Interviewer: What chemical problem does this site on the molybdopterin synthase catalytic subunit pose?

Designer: It mixes aromatic rings and a methionine with charged side chains, so a binder must cover greasy surface without stranding charges. Every structure and outcome here reflects a computed view of the interface, not a laboratory measurement.

Interviewer: The target sequence is: MADEKTPVQDLVEISSEPLSLGKYVDAVRDARAGAIATFSGTTRNSFQGRVVMQLEYEAYETMAIRQMHIICAEARKRWPIIALACAHRVGIVPIGHESVIVAASSVHRADALLACHFIIDEIKASVPIWKKEIYADGEVWKENAEFFINNSTSRRSGSALHANKELDKRADTEKNDLSHET

The starting minibinder is: MTAEEKKELYFDLFDEFFEKYPGKESEVSYDEFLEFMRDFFARKGAPLPSDERIRKLYEMFLV

In silico complex, binder last:
């Protein structure tokens, strides 16, 4: 039985193995929680009219883990969260398989849902992970949307969407990977 | 600069920082970090990032 003084825990992983949702749900399970919210990012079979065969991810693990912990700490400043888990897969991620999983538990569902949404948006915006898209006809490296100073100049304008409505995220989080188009 | 070249540049940056300050990240001042950044980017022939980006990177090293 966990005591009432159990430290707040954030599970953060970078993994070369397939991610299992059940692991991260179990990591955030708690008798105090009335809600668990999750997000799973998966590889689509197409991008901009090209057939995607698979994605390959590389991360600077130490810095990726540090930044994911910073994101979790920021989420806890905003919402009363019981437990957090987030994991990013590296190496080859086949079509339909998970590249990223986020789980959050809280007493009330709104907090878990909001934290989960915030965390995935921040992971995509700021964690040093590079994605290579492997198409039937070639390969293209991509960077996280807003991490690097050498993003296309058009991306500076797009970032303003976060300024005033942390909860008003478009249902097109994957669209950030398409931000090359200005 | 291609995305692959940027990845390699930042991997080199992170490697050099940890080699220079092994286990001492919390002891590095912003001014020391800025000097490290200026030296690194000058040696690589790459433009120094904006002040905002440098501060975000600094935060990541402090954990």
């Amino acid at each position: 039985m966990a005591d009432e003084k159990t430290p707040v825990q954030d599970l953060v992983e970078i993994s070369s193995e397939p991610l299992s949702l059940g692991k991260y749900v179990d990591a955030v399970r708690d008798a105090r929680a009335g809600a668990i919210a999750t997000f799973s990012g998966t590889t689509r079979n197409s991008f901009q009219g090209r057939v995607v065969m698979q994605l390959e991810y590389e991360a600077y693990e130490t810095m990726a883990i540090r930044q994911m912990h910073i994101i979790c700490a920021e989420a806890r400043k905003r919402w009363p969260i019981i437990a957090l888990a987030c994991a990013h897969r590296v190496g080859i991620v086949p079509i339909g398989h998970e590249s990223v999983i986020v789980a959050a538990s809280s007493v009330h569902r709104a907090d878990a849902l909001l934290a989960c949404h915030f965390i995935i948006d921040e992971i995509k915006a700021s964690v040093p992970i590079w994605k290579k898209e492997i198409y039937a006809d070639g390969e293209v490296w991509k960077e996280n949307a807003e991490f690097f100073i050498n993003n296309s100049t058009s991306r500076r304008s797009g970032s303003a969407l976060h300024a005033n409505k942390e909860l008003d995220k478009r249902a097109d989080t994957e669209k950030n990977d398409l931000s090359h188009e200005t | 600069m291609t995305a692959e070249e940027k990845k390699e540049l930042y991997f080199d940056l992170f490697d050099e920082f940890f080699e220079k300050y092994p286990g001492k990240e919390s002891e590095v001042s912003y001014d020391e970090f800025l000097e490290f950044m200026r030296d690194f980017f000058a040696r690589k022939g790459a433009p120094l990032p904006s002040d905002e980006r440098i501060r975000k990177l600094y935060e990541m090293f402090l954990v």

In helix 1, binder Y10 rests on target W130 and F148, F14 on Y60, M63 and P128, and F18 on Y60, T62, M63 and R66. What does Y10D/F14H/F18Y do?

Designer: It ranks far worse, with no reliable placement. Making three aromatic contacts more polar probably spoils their burial, though the mutations can't be judged separately. The start remains the working design.

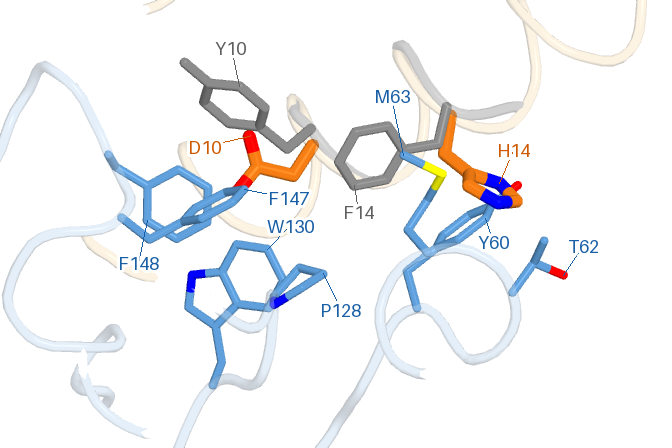
F14H and Y10D overlaid on the earlier pose near target Y60, W130 and F148, with old side chains gray, new ones orange and target residues blue. In every panel, a dashed line is a polar contact in that particular model; the text follows the consensus of the predictions, so the two can differ.

Interviewer: Binder L57, in helix 3, grazes target F147. How about L57I?

Designer: Predicted affinity increases, and this becomes the working design. The binder shifts and I57 packs on target F148. Branching closer to the backbone may suit that aromatic surface.

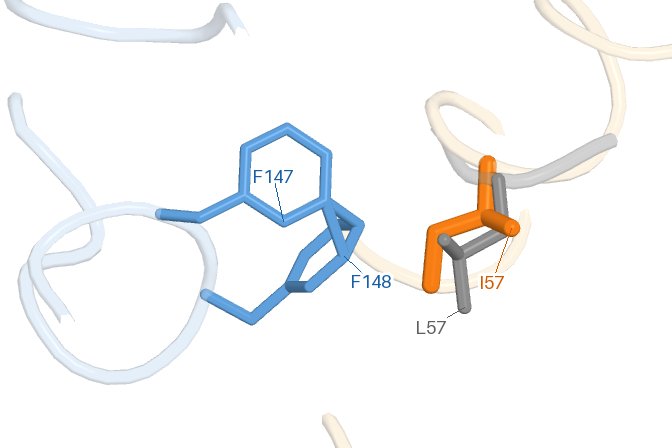
L57I beside target F147 and F148.

Interviewer: Now binder K6 brushes target I149, Y10 lies on F148, and F18 keeps its partners. And K6I/Y10D/F18Y?

Designer: It ranks far lower and has no trustworthy pose. Both losing variants share Y10D and F18Y. A carboxylate beside a phenyl ring is a plausible culprit, but that is unproven.

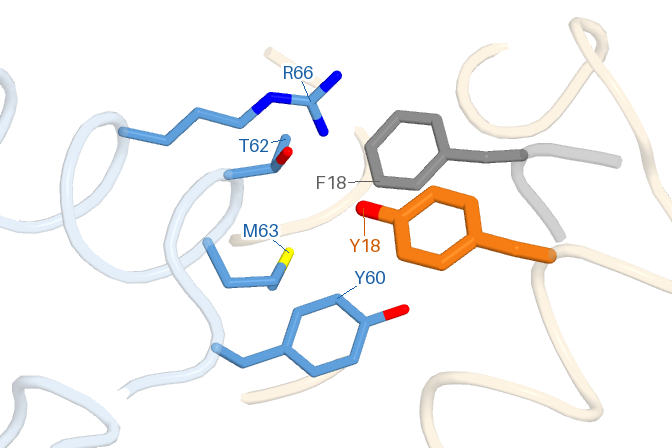
F18Y with target Y60, T62, M63 and R66.

Interviewer: What of A3V/S50P/R53L? Binder A3, in helix 1, skims target W130, E143, N144 and L167. Loop residue S50 has no regular partner, and R53, in helix 3, skims F147, F148 and N151.

Designer: The set is predicted to be helpful and is kept. In a shifted pose, V3 packs on target K142 and E143, while P50 and L53 only graze N151. Valine's bulk or proline's stiffness could contribute.

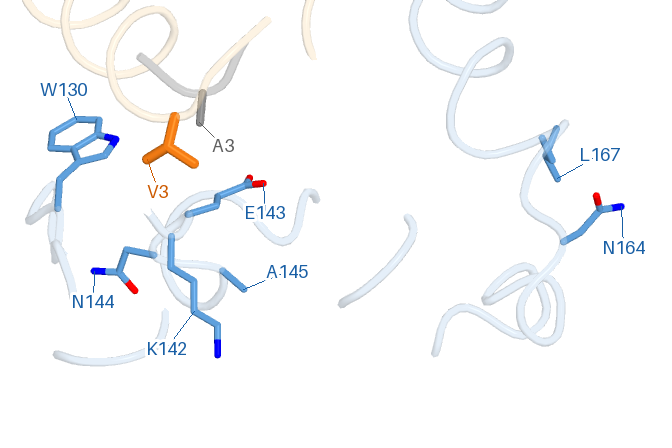
A3V near target W130, K142 and E143.

Interviewer: Binder K7, in helix 1, forms a salt bridge with target E58 and lies against W130. What happens with K7H?

Designer: Predicted affinity decreases sharply. H7 touches both, but a hydrogen bond replaces the salt bridge. Histidine is shorter and mostly neutral, so it likely complements the acid poorly.

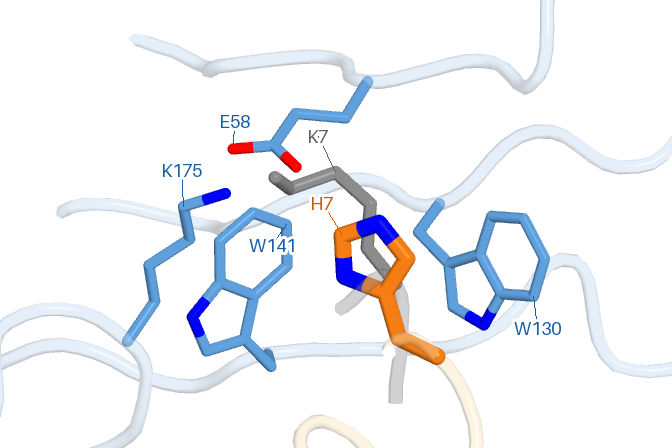
K7H beside target E58 and W130.

Interviewer: In helix 3, binder M60 contacts target M63, Q67 and P128, and its backbone hydrogen-bonds to R66. How does M60F fare?

Designer: It is predicted to be very harmful, leaving no dependable pose. A rigid ring probably can't fit where flexible methionine does.

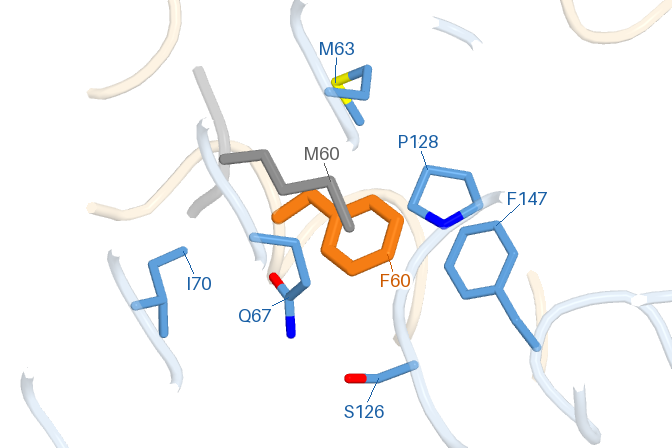
M60F among target M63, Q67 and P128.

Interviewer: In that helix, binder K56 and L62 lack steady contacts, and E59 just reaches target I70. What about K56R/E59L/L62Q?

Designer: It ranks higher and becomes the working design. R56 packs on target S126 and hydrogen-bonds to the backbone of E146 and F147, while L59 and Q62 merely brush I70 and R66, respectively. Arginine's multiple hydrogen-bond donors are a likely explanation, though not an isolated one.

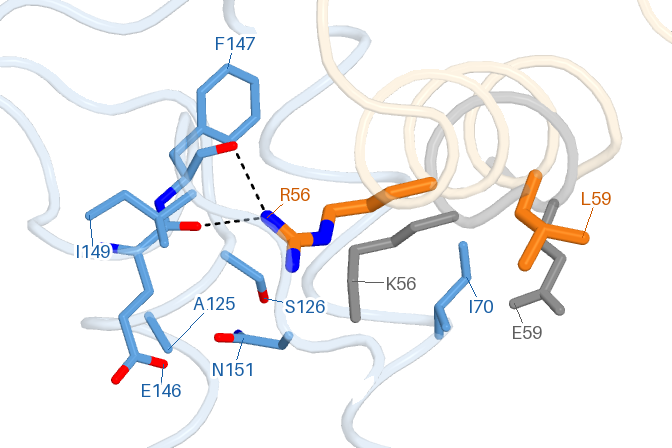
K56R and E59L with target I70, S126, E146 and F147.

Interviewer: Binder K7 still meets target E58 and W130, and L53 now sits on F147 and F148. And K7R/L53E?

Designer: That ranks much worse. R7 keeps both partners and adds W141, while E53 lies on F148 and I149. Binder Y10 gains F147, but K6 loses F148 and R56 loses its bond to F147. Charge against a greasy patch may be costly, though R7 could also be responsible.

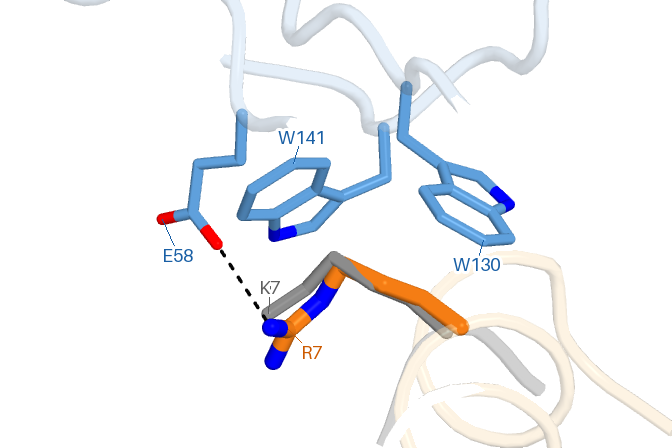
K7R near target E58, W130 and W141.

Interviewer: Binder V3 touches target W141 and K142, K7 pairs with E58, and R56 holds S126 and the E146–F147 backbone. What does V3Y/K7R/R56K give?

Designer: A large decrease in predicted affinity. The pose moves, Y3 meets target W130, K142 and A145, and R7 retains the salt bridge. K56 only skims Q67 and S126. The lost backbone bonds or the added bulk might explain it.

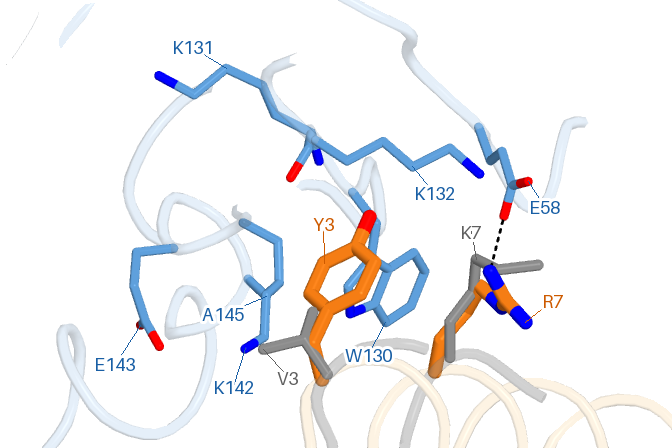
V3Y and K7R by target E58, W130 and K142.

Interviewer: Take Y10F/F14W/E25D. Binder Y10 lies on target F148, F14 on Y60 and M63, and loop residue E25 forms a salt bridge with R66.

Designer: It ranks far lower, without a convincing placement. Tryptophan may crowd its site and aspartate shortens the reach to R66, but no contacts confirm either idea.

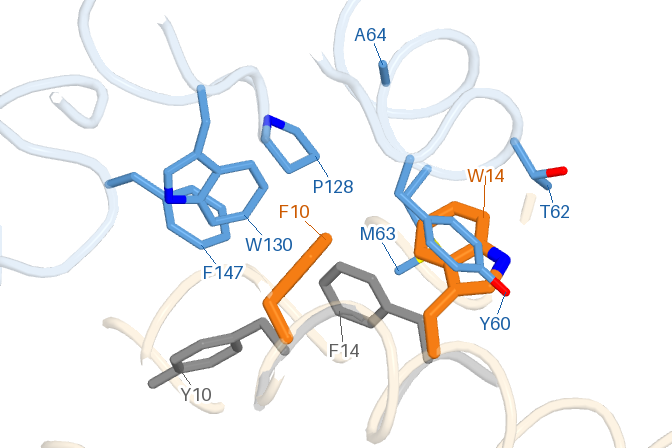
Y10F and F14W overlaid on the earlier pose near target Y60, M63 and W130.

Interviewer: Binder loop residue P47 has no lasting contact, and E52, in helix 3, touches target N150. How about P47E/E52A?

Designer: It is predicted to be harmless, ranking about the same, and isn't carried forward. Neither new residue steadily engages the target, so the N150 contact seems dispensable.

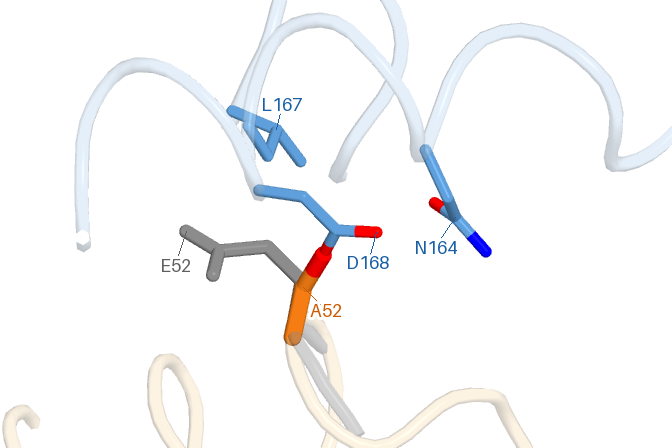
E52A, with the old binder overlaid on the new pose, near target N164, L167 and D168.

Interviewer: And F11Y/L53Y/F61L? Binder F11, in helix 1, covers target A59, Y60 and W130, and L53 covers F147 and F148. F61, in helix 3, touches target M63 and bonds through its backbone to R66.

Designer: Predicted affinity decreases greatly. Y11 gains a hydrogen bond to the A59 backbone, Y53 keeps only F147, and L61 retains its partners. As the pose shifts, binder K6, F18 and R56 lose their packing on F148, R66 and S126, respectively. Those losses probably outweigh the new bond.

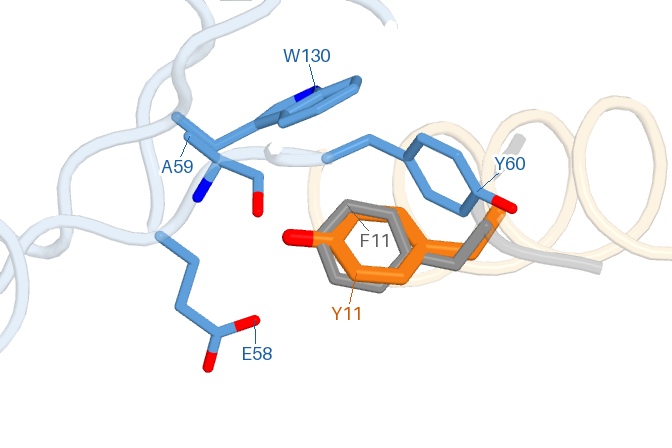
F11Y against target A59, Y60 and W130.

Interviewer: Binder loop residue L48 has no steady partner, and terminal V63 touches target R66 and I70. What does L48Y/V63M do?

Designer: It ranks better and is adopted. The pose adjusts, and the binder's M63 adds target H69 to those contacts, plausibly through its longer reach. Y48 stays unengaged, though an indirect effect is possible.

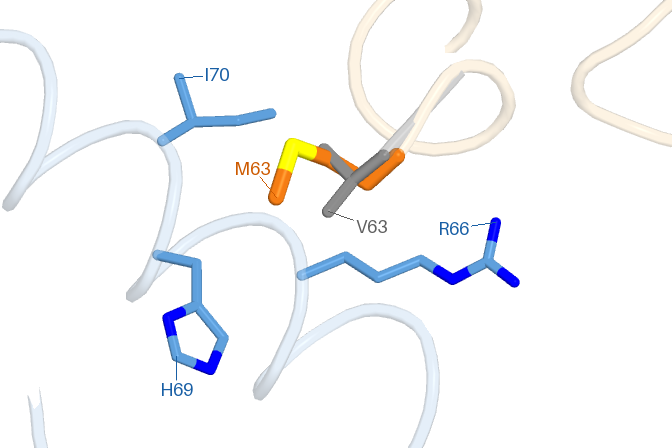
V63M, with the old binder overlaid on the new pose, beside target R66, H69 and I70.

Interviewer: Binder V3 now meets target K142, E143 and N144. D15, in helix 1, hydrogen-bonds to Y60, and E25 pairs with R66. What about V3W/D15E/E25D?

Designer: It is predicted to be strongly harmful. W3 spreads onto target W130, K131 and K132, bonding to the K131 backbone, and binder Y10 gains W130. E15 keeps its bond, and D25 keeps the salt bridge but loses packing. These mostly richer contacts don't explain so large a drop.

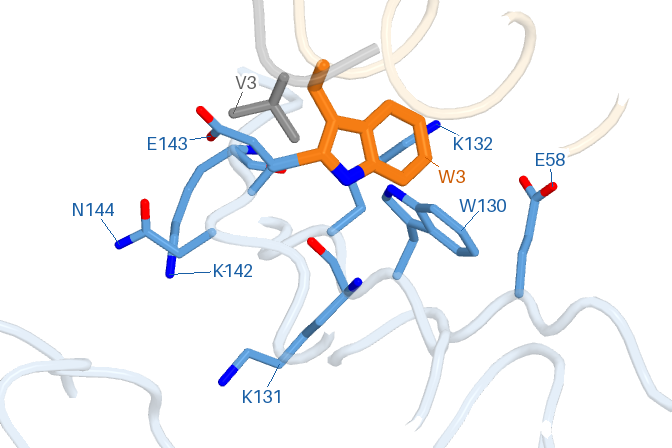
V3W near target W130, K131, K132 and K142.

Interviewer: In helix 1, binder E4 forms a salt bridge with target K142 and D15 bonds to Y60, while R56 holds S126 and the F147 backbone from helix 3. And E4H/D15E/R56K?

Designer: It ranks lower. H4 hydrogen-bonds to target W141 instead, E15 keeps Y60, and K56 just grazes S126. Losing the salt bridge and backbone bond may outweigh new packing elsewhere on W141 and P128.

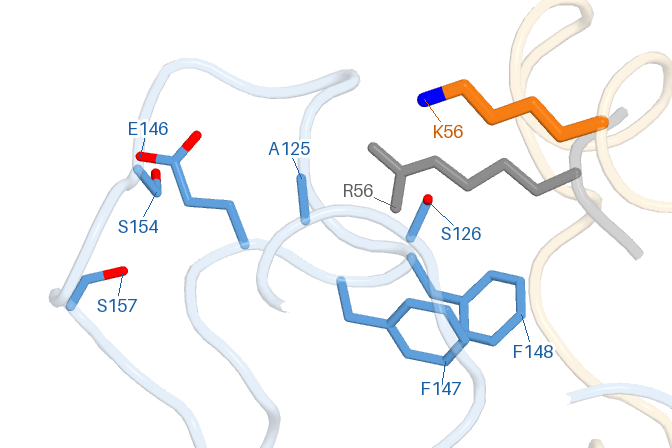
R56K with target S126, E146 and F147.

Interviewer: Binder F14 lies on target Y60 and M63, D31 in helix 2 has no stable contact, and R56 holds S126 and F147. How does F14Y/D31E/R56K fare?

Designer: Predicted affinity decreases. Y14 keeps its partners, E31 stays unengaged, and K56 touches target F147 without the backbone bond. Binder E4 also trades its K142 salt bridge for packing on W141. Every variant carrying R56K ranks lower, suggesting that arginine matters, although other mutations always accompany it.

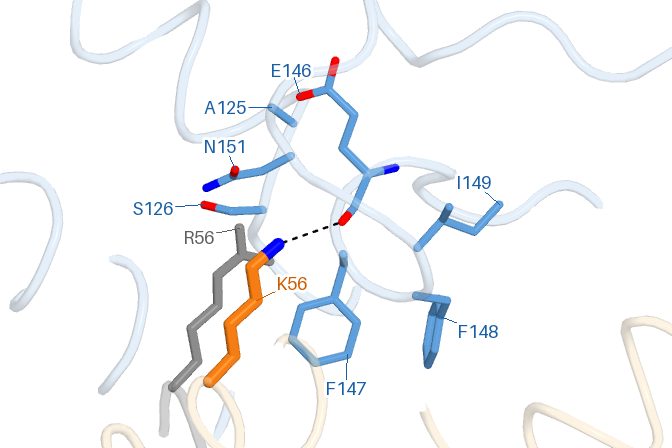
R56K near target S126, F147 and I149.

Interviewer: Which design ranks highest overall?

Designer: The one carrying A3V/L48Y/S50P/R53L/K56R/L57I/E59L/L62Q/V63M. It ranks far better than the start, with a confidently predicted interface.

Its sequence is: MTVEEKKELYFDLFDEFFEKYPGKESEVSYDEFLEFMRDFFARKGAPYPPDELIRRIYLMFQM

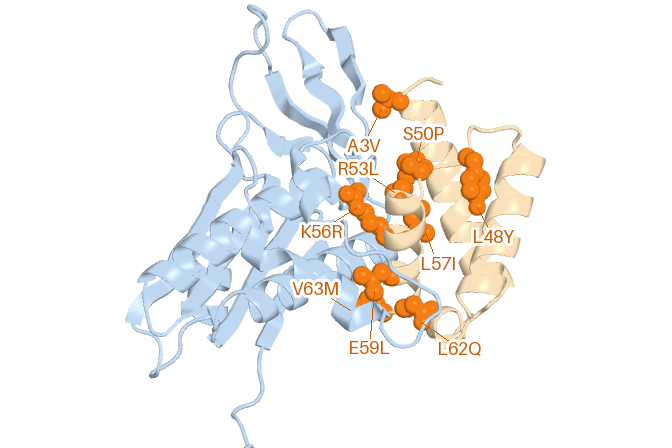
The final complex, target pale blue and binder pale orange, with side chains that differ from the start as orange spheres.

Interviewer: What does this target want from a binder?

Designer: The predictions favor phenylalanines at binder positions 11, 14 and 18 around target Y60, with D15 hydrogen-bonding to it. They favor flexible M60 beside F61 on target M63, leucine at 53 on F147 and F148, isoleucine at 57, compact V3, and a terminal methionine reaching H69. Around these, binder E4, K7 and E25 pair with target K142, E58 and R66, and R56 bonds to the F147 backbone.

They most clearly disfavor histidine at 7 and phenylalanine at 60. Less certainly, since these come only in combinations, they disfavor acids at 10 or 53, large aromatics at 3, arginine at 7, a shorter acid at 25 and lysine at 56.